# Minibinder designs against a Vulcanimicrobium alpinum TonB-dependent receptor

Target, TonB-dependent receptor: MVLMGAKGCENPNGQGVADFGSVTGRVVDAKSLQPIGAFTVAIGGQSRTVSPAQKGAFSVDKVPAGTQTLTIYAIGYQTYSLPGVVVQKDQTTVVPQDIGIVSTAPQ

Starting binder: QRRRRFLPPSPEEQLRNRRNREAFLEELENYIHTTSRAGLENVLRMLEMMIEVYEAMLEEDPDDENVRWFIDELKEKKRQIEEKLAQ

Co-folded model of the target and the binder:
């Protein structure tokens, strides 16, 4: 079954507009548990760059509905990918646990 | 075959995106000058992946000047790193 915002009509692509939802979460250093200062979140063709003022929190709206992979790019950290993020029309998907990312440099 | 699969950012989102991306680039510049060779290699791989993501975004919204600018800035940082790694 192919879902475009949970609709199963005879021509789901006839309007040419996908359904969209939002994803929120928080990113921390896996060792210190401190929030990550600046990072970029990419999911479903959307991207947000987050500043230290958000204290590791991110929110990405306008994400196409479906199963998406969330990727975190942070300077000095290994790139992190979280597959299997399910986005539903007009809903916010909350990543329930802090995303711990690993520094590329020892200590 | 092109389809409308995205919603463009609002003017307020564009201002926030620009400021946050400028801060990211400033942090990146500082890291390039302070990190080890291994750090440069890791950041280079990160930048390559980021550029691919943003180029795909630009294909969906070719008029996004903020994204076009950010791609150019990331590519410039990539060239800077490549030059340092080549010695």
């Amino acid at each position: 079954m192919v879902l475009m915002g949970a609709k199963g009509c005879e021509n789901p692509n006839g309007q040419g507009v996908a359904d969209f939802g939002s994803v929120t979460g928080r990113v921390v250093d896996a060792k210190s548990l401190q929030p990550i200062g600046a990072f970029t979140v990419a999911i479903g063709g959307q991207s947000r760059t987050v500043s230290p003022a958000q204290k590791g929190a991110f929110s990405v709206d306008k994400v196409p509905a479906g199963t998406q992979t969330l990727t975190i790019y942070a300077i000095g950290y290994q790139t992190y990918s979280l597959p299997g993020v399910v986005v539903q029309k007009d809903q916010t998907t909350v990543v329930p646990q802090d995303i711990g990312i690993v520094s590329t440099a020892p200590q | 075959q092109r389809r409308r699969r995205f919603l463009p950012p609002s003017p307020e989102e564009q201002l926030r995106n620009r400021r946050n991306r400028e801060a990211f680039l400033e942090e990146l510049e500082n890291y390039i000058h302070t990190t080890s060779r291994a750090g440069l290699e890791n950041v280079l791989r990160m930048l390559e992946m980021m550029i691919e993501v943003y180029e795909a975004m630009l294909e969906e919204d070719p008029d996004d000047e903020n994204v076009r600018w950010f791609i150019d800035e990331l590519k410039e940082k990539k060239r800077q790193i490549e030059e340092k790694l080549a010695q």

Nothing was measured, and all structures and effects described here came from computational prediction.

## The N-terminal loop and the contact at target S47

The first design changed R to N at position 2, F to P at position 6 and F to M at position 70. Predicted binding to the target improved. P6 lay against target K62, replacing a phenylalanine that had only brushed target F20 and Q46, while N2 and M70 made little or no contact. Binder N20 gained a hydrogen bond to target S51, although binder L7 and P8 let go of K62. No mutation could be credited alone, and all three were carried forward in the current lead.

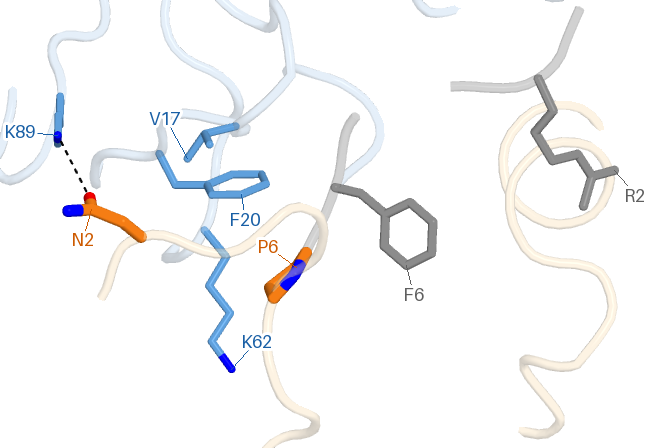
F to P at position 6 and R to N at position 2 near target V17, F20, K62 and K89, with old side chains gray, new ones orange and target residues blue. These views use one predicted model apiece and draw its polar contacts as dashes; the discussion ignores those that don't recur across predictions.

With A to I at position 23 and Y to H at position 54, the model suggested that binding would be stronger. H54 kept the tyrosine's packing and hydrogen bond with target S47, and I23 only grazed target A38, S51 and P52. Binder L7 and P8 regained their hold on target K62. The local contacts changed too little to explain the gain. This design became the current lead.

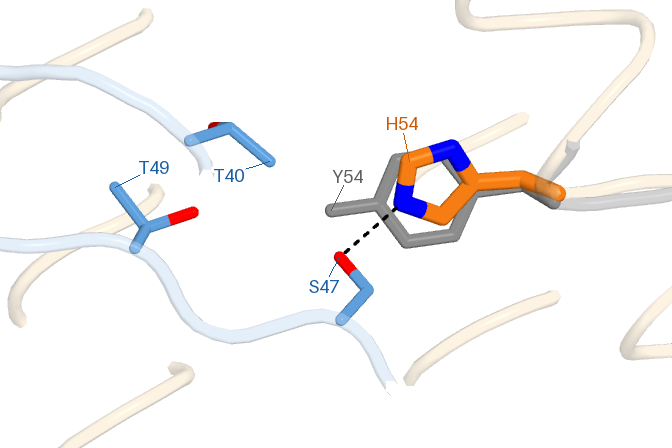
Y to H at position 54, with target T40, S47 and T49.

## Helix 2 and the surface around target Y73

The variant with E to A at position 13 and M to F at position 46 had a far looser predicted grip than the current lead. The model could not place it reliably on the target. E13 had formed a salt bridge with target R48, and M46 had rested on target Y73, A74 and I75. Alanine removed the charge, and a rigid ring may not have fitted where flexible methionine did.

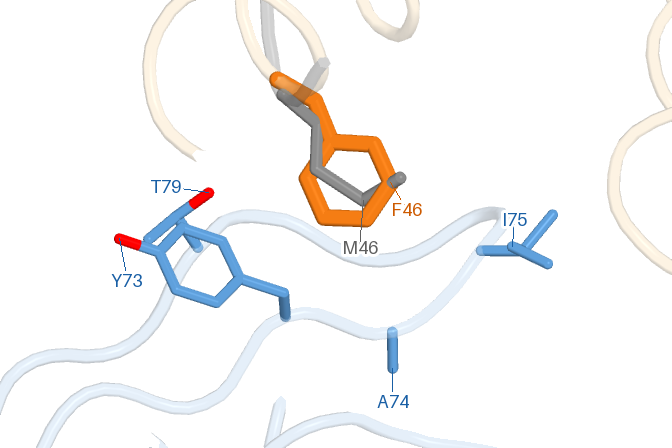
M to F at position 46, with target Y73, A74, I75 and T79.

After H to V at position 54 and M to K at position 57, the binder was expected to bind more weakly than the current lead. V54 no longer held target S47, and K57 only skimmed target G45 and Q46, where methionine had covered all three residues. Valine was probably too short, and the charged lysine a poor substitute for nonpolar packing.

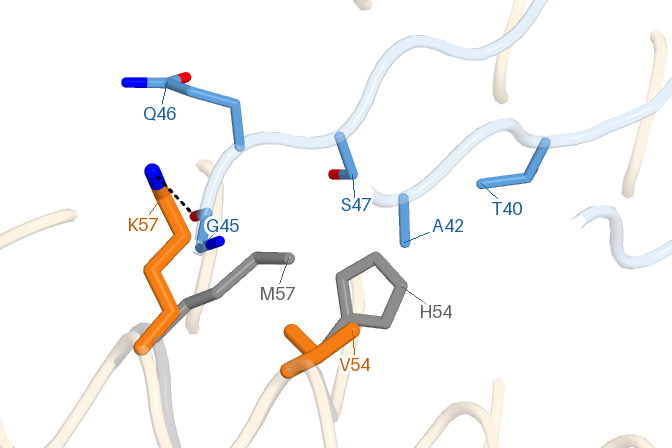
H to V at position 54 and M to K at position 57, with target G45, Q46 and S47.

Changing L to Y at position 28 and M to L at position 50 gave worse predicted binding than the current lead. Y28 still met target I75, and L50 still met target T40 and Y73. New hydrogen bonds formed nearby, but binder M46 lost target I75 and binder R21 lost its bond to target S47. The new shapes may have altered how the helices sat, although the contacts gave no clear cause.

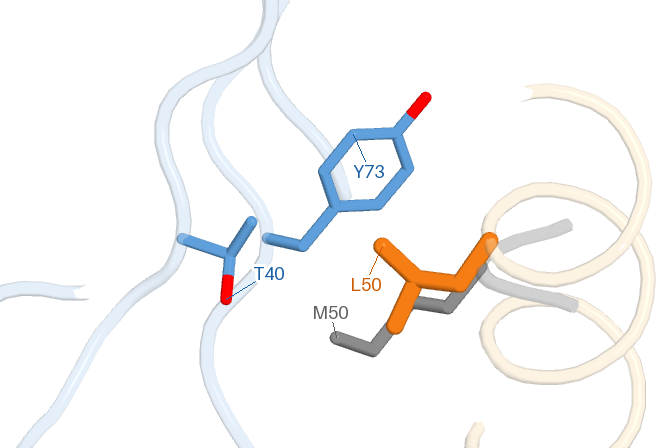
M to L at position 50, with target T40 and Y73.

## Helix 1 along target A38 and T49

For R to G at position 4, P to D at position 8 and E to P at position 27, the computed binding outlook was strongly negative. The binder shifted on the target. Position 4 made no steady contact either way, D8 lost the backbone hydrogen bond to target K62, and P27 gave up glutamate's bond to the backbone of target A38. Proline lacks the amide hydrogen a helix needs, so distortion of helix 1 was a plausible cause.

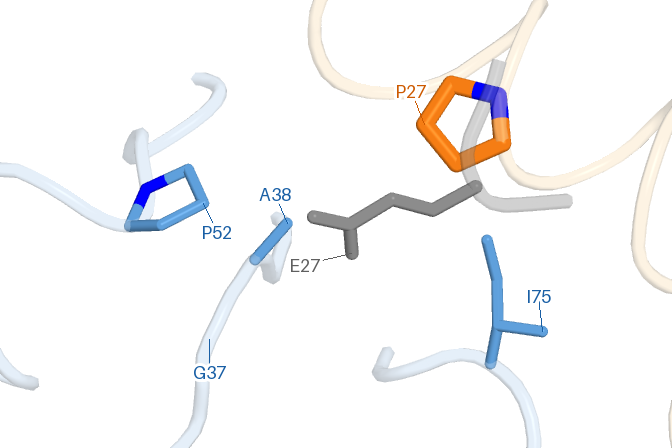
E to P at position 27, with target G37, A38, P52 and I75.

In the design with N to T at position 20 and M to V at position 50, modelled binding deteriorated. T20 kept the hydrogen bond to the backbone of target T49 but no longer reached target V50. The binder's new valine touched target Y73 but lost target T40. Both replacements branch close to the backbone, which limits reach and suits helices poorly, so either could have contributed.

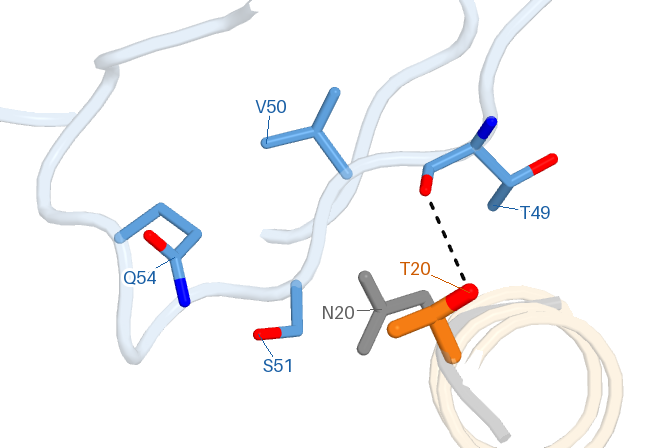
N to T at position 20, with target T49, V50, S51 and Q54.

With R to Q at position 16, F to V at position 24 and Y to F at position 31, predicted binding was severely compromised. Position 16 stayed off the target, and F31 kept the tyrosine's contacts with target I75 and G76. F24 had spanned target A38, F39, T49 and I75, whereas valine reached only A38 and T49. Losing the ring from this largely hydrophobic patch was the likeliest cause.

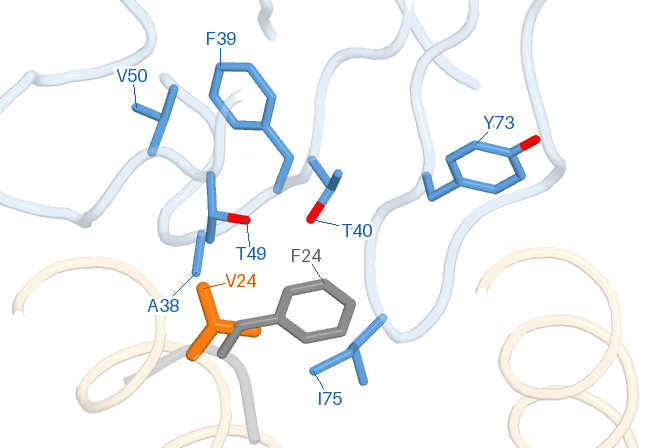
F to V at position 24, with target A38, F39, T49 and I75.

The variant with P to N at position 9 and E to R at position 27 had a predicted grip about as tight as the current lead's, which was retained. N9 hydrogen-bonded to target R48, where proline had packed. R27 left target A38 and lay against target P52. Glutamate's bond to A38 thus seemed replaceable, which pointed further toward helix distortion in the earlier P27 design.

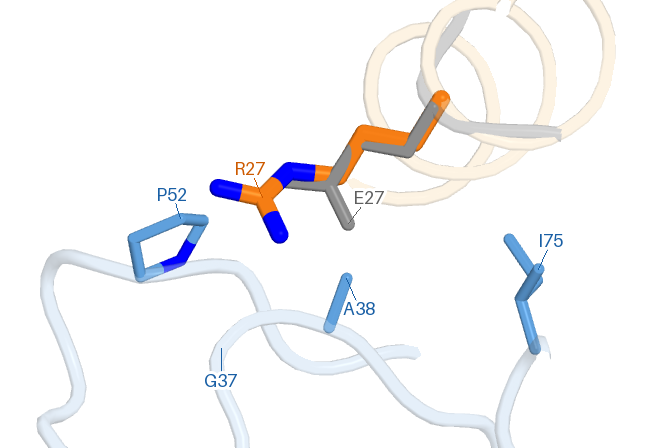
E to R at position 27, with target A38 and P52.

## The side facing target G76 and T79

With Q to R at position 1 and M to F at position 49, the binder was expected to bind about as tightly as the current lead. Position 1 had no steady contact before or after. F49 gave up methionine's packing on target T79 and only grazed target Y73, suggesting that this position contributed little. Neither mutation was kept.

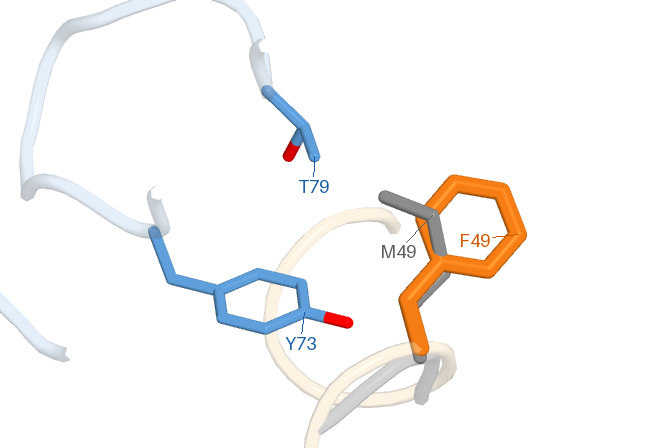
M to F at position 49, with target Y73 and T79.

After Y to F at position 31, N to S at position 42 and M to Q at position 49, predicted binding was on par with the current lead, which stayed in place. F31 still covered target I75 and G76, and S42 still touched target T104. Q49 packed against target Y73 and hydrogen-bonded to target T79. The tyrosine hydroxyl at position 31 appeared dispensable, strengthening the case against V24 in the earlier design containing F31.

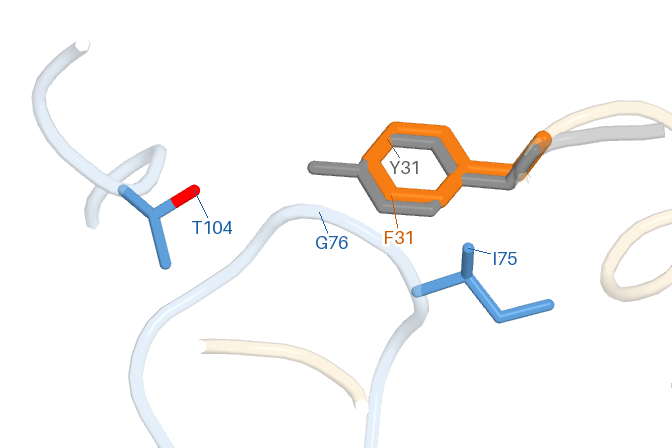
Y to F at position 31, with target I75, G76 and T104.

For E to K at position 13, Y to H at position 31 and M to F at position 46, the predicted outlook was much poorer. No dependable binding arrangement emerged. Lysine put a positive charge where glutamate had paired with target R48, and histidine offered a smaller, more polar ring to target I75. F46 again replaced the methionine on target Y73, A74 and I75. Both designs containing F46 also changed position 13, so its effect was not isolated.

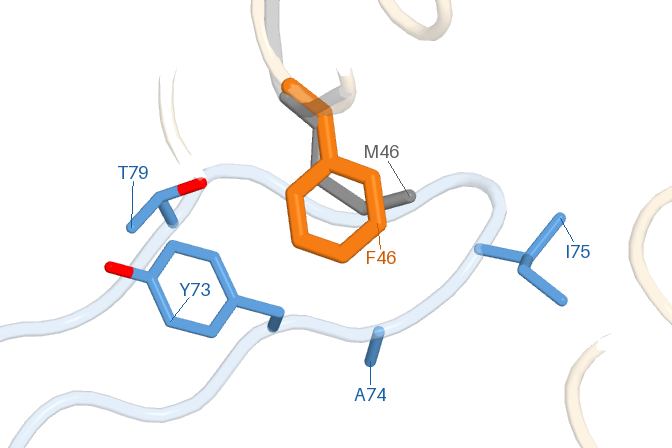
M to F at position 46, with target Y73, A74, I75 and T79.

## Around target R48

In the design with R to P at position 4, S to T at position 10 and N to R at position 17, modelled binding was essentially unchanged. P4 and T10 stayed off the target. N17 had hydrogen-bonded to the backbone of target S47 and T49. Arginine lost those bonds and brought a like charge near target R48, but its salt bridge with target D61 may have compensated. The current lead was kept.

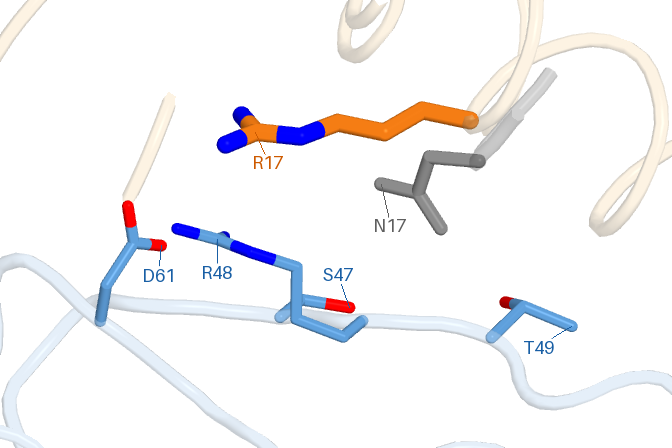
N to R at position 17, with target S47, R48, T49 and D61.

With E to W at position 13 and M to T at position 49, predicted binding was largely unaffected, and the current lead remained. W13 packed against target R48 without the salt bridge, and the binder's new threonine touched target Y73 instead of T79. A negative charge at position 13 therefore seemed unnecessary when a large ring could lie against the arginine. This made F46 more suspect, without clearing A13 or K13.

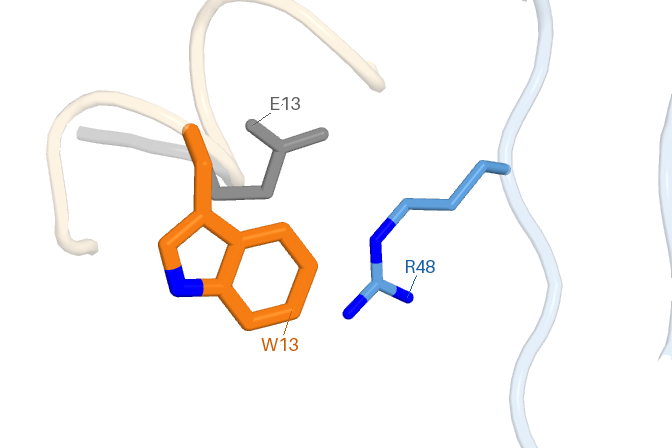
E to W at position 13, with target R48.

The variant with L to A at position 7, N to R at position 17 and H to F at position 54 gripped about as well as the current lead in the model, and was not adopted. A7 lost leucine's contacts with target F20, Q46 and K62. R17 again sat against target R48, this time without bridging to D61, so that salt bridge did not appear essential. F54 packed on target T40 and S47 with no hydrogen bond, suggesting that a ring mattered more there than polarity.

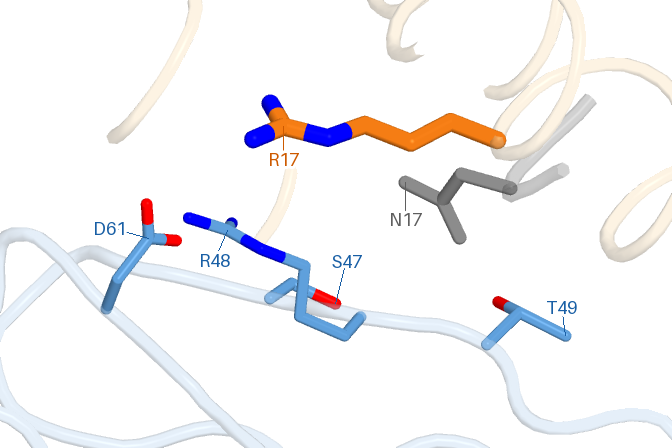
N to R at position 17, with target S47, R48, T49 and D61.

## Helix packing from target G45 to I75

After F to A at position 24 and M to Q at position 57, the binder was expected to bind far more weakly than the current lead. A24 made only faint contact with target A38 and T49, leaving F39 and I75 out of reach. Q57 hydrogen-bonded to target S47 but lost methionine's packing along G45 to S47. As with valine, a small residue at position 24 accompanied a large drop, although Q57 may have shared the blame.

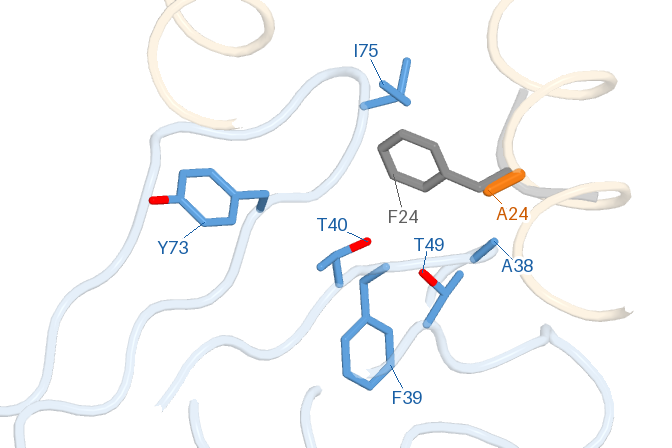
F to A at position 24, with target A38, F39, T49 and I75.

Changing N to L at position 20, R to N at position 21 and M to Y at position 57 left predicted binding below that of the current lead. L20 could not make asparagine's hydrogen bond to the target T49 backbone, and N21 bonded to T49 rather than target S47. Y57 added packing on target A42 and bonds to the backbone of target I43 and G45. Any benefit was apparently outweighed, perhaps by the losses on helix 1 or the release of the binder's loop from target K62.

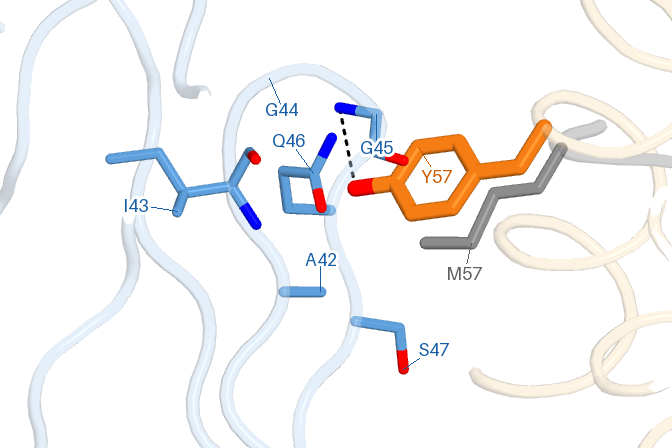
M to Y at position 57, with target A42, I43, G45, Q46 and S47.

For E to L at position 27 and L to A at position 28, the computed binding outlook was negative. L27 lost the bond to target A38 and only brushed that residue and I75. A28 still touched target I75, but binder M46 no longer did. Since the A38 bond had been replaceable before, thinner hydrophobic cover on I75 was a plausible explanation.

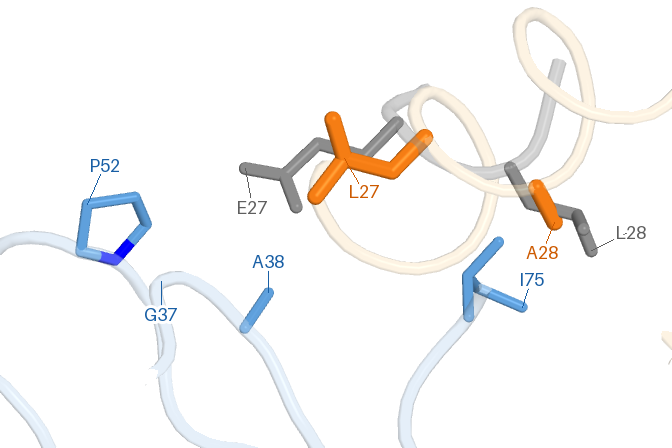
E to L at position 27 and L to A at position 28, with target A38, P52 and I75.

## The overall interface

The best design was the second, with far better predicted binding than the start and a confidently modelled interface. It carried N2, P6, I23, H54 and M70.

Final binder: QNRRRPLPPSPEEQLRNRRNREIFLEELENYIHTTSRAGLENVLRMLEMMIEVHEAMLEEDPDDENVRWMIDELKEKKRQIEEKLAQ

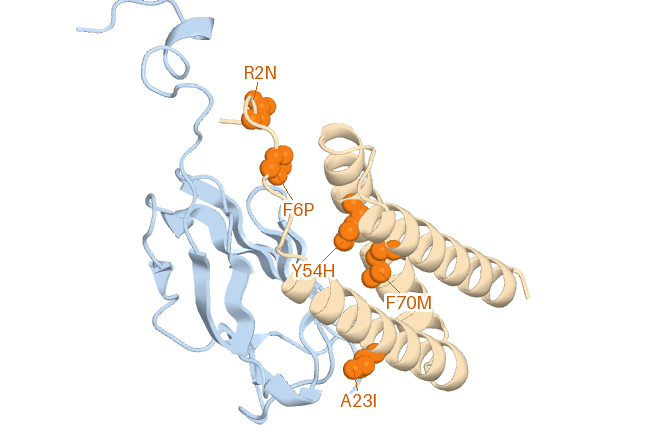
The final complex, with the target pale blue, the binder pale orange and side chains that differ from the start as orange spheres.

Most mutations came in groups, so individual preferences were inferred. The predictions favored hydrophobic cover around target F39, Y73 and I75, provided by the large ring of binder F24, leucine at 28, tyrosine or phenylalanine at 31, and flexible methionines at 46 and 50. Along target G45 to S51, they favored asparagine at binder position 20, arginine at 21, a ring at 54 and methionine at 57. Target R48 accepted either glutamate or tryptophan at binder position 13, while binder positions 7, 17, 42 and 49 tolerated substitution.

The predictions argued most strongly against small residues at binder position 24, proline at 27, and phenylalanine at 46 combined with alanine or lysine at 13. Designs with valine at 54, leucine or valine at 50, or tyrosine or alanine at 28 also fared worse in the model.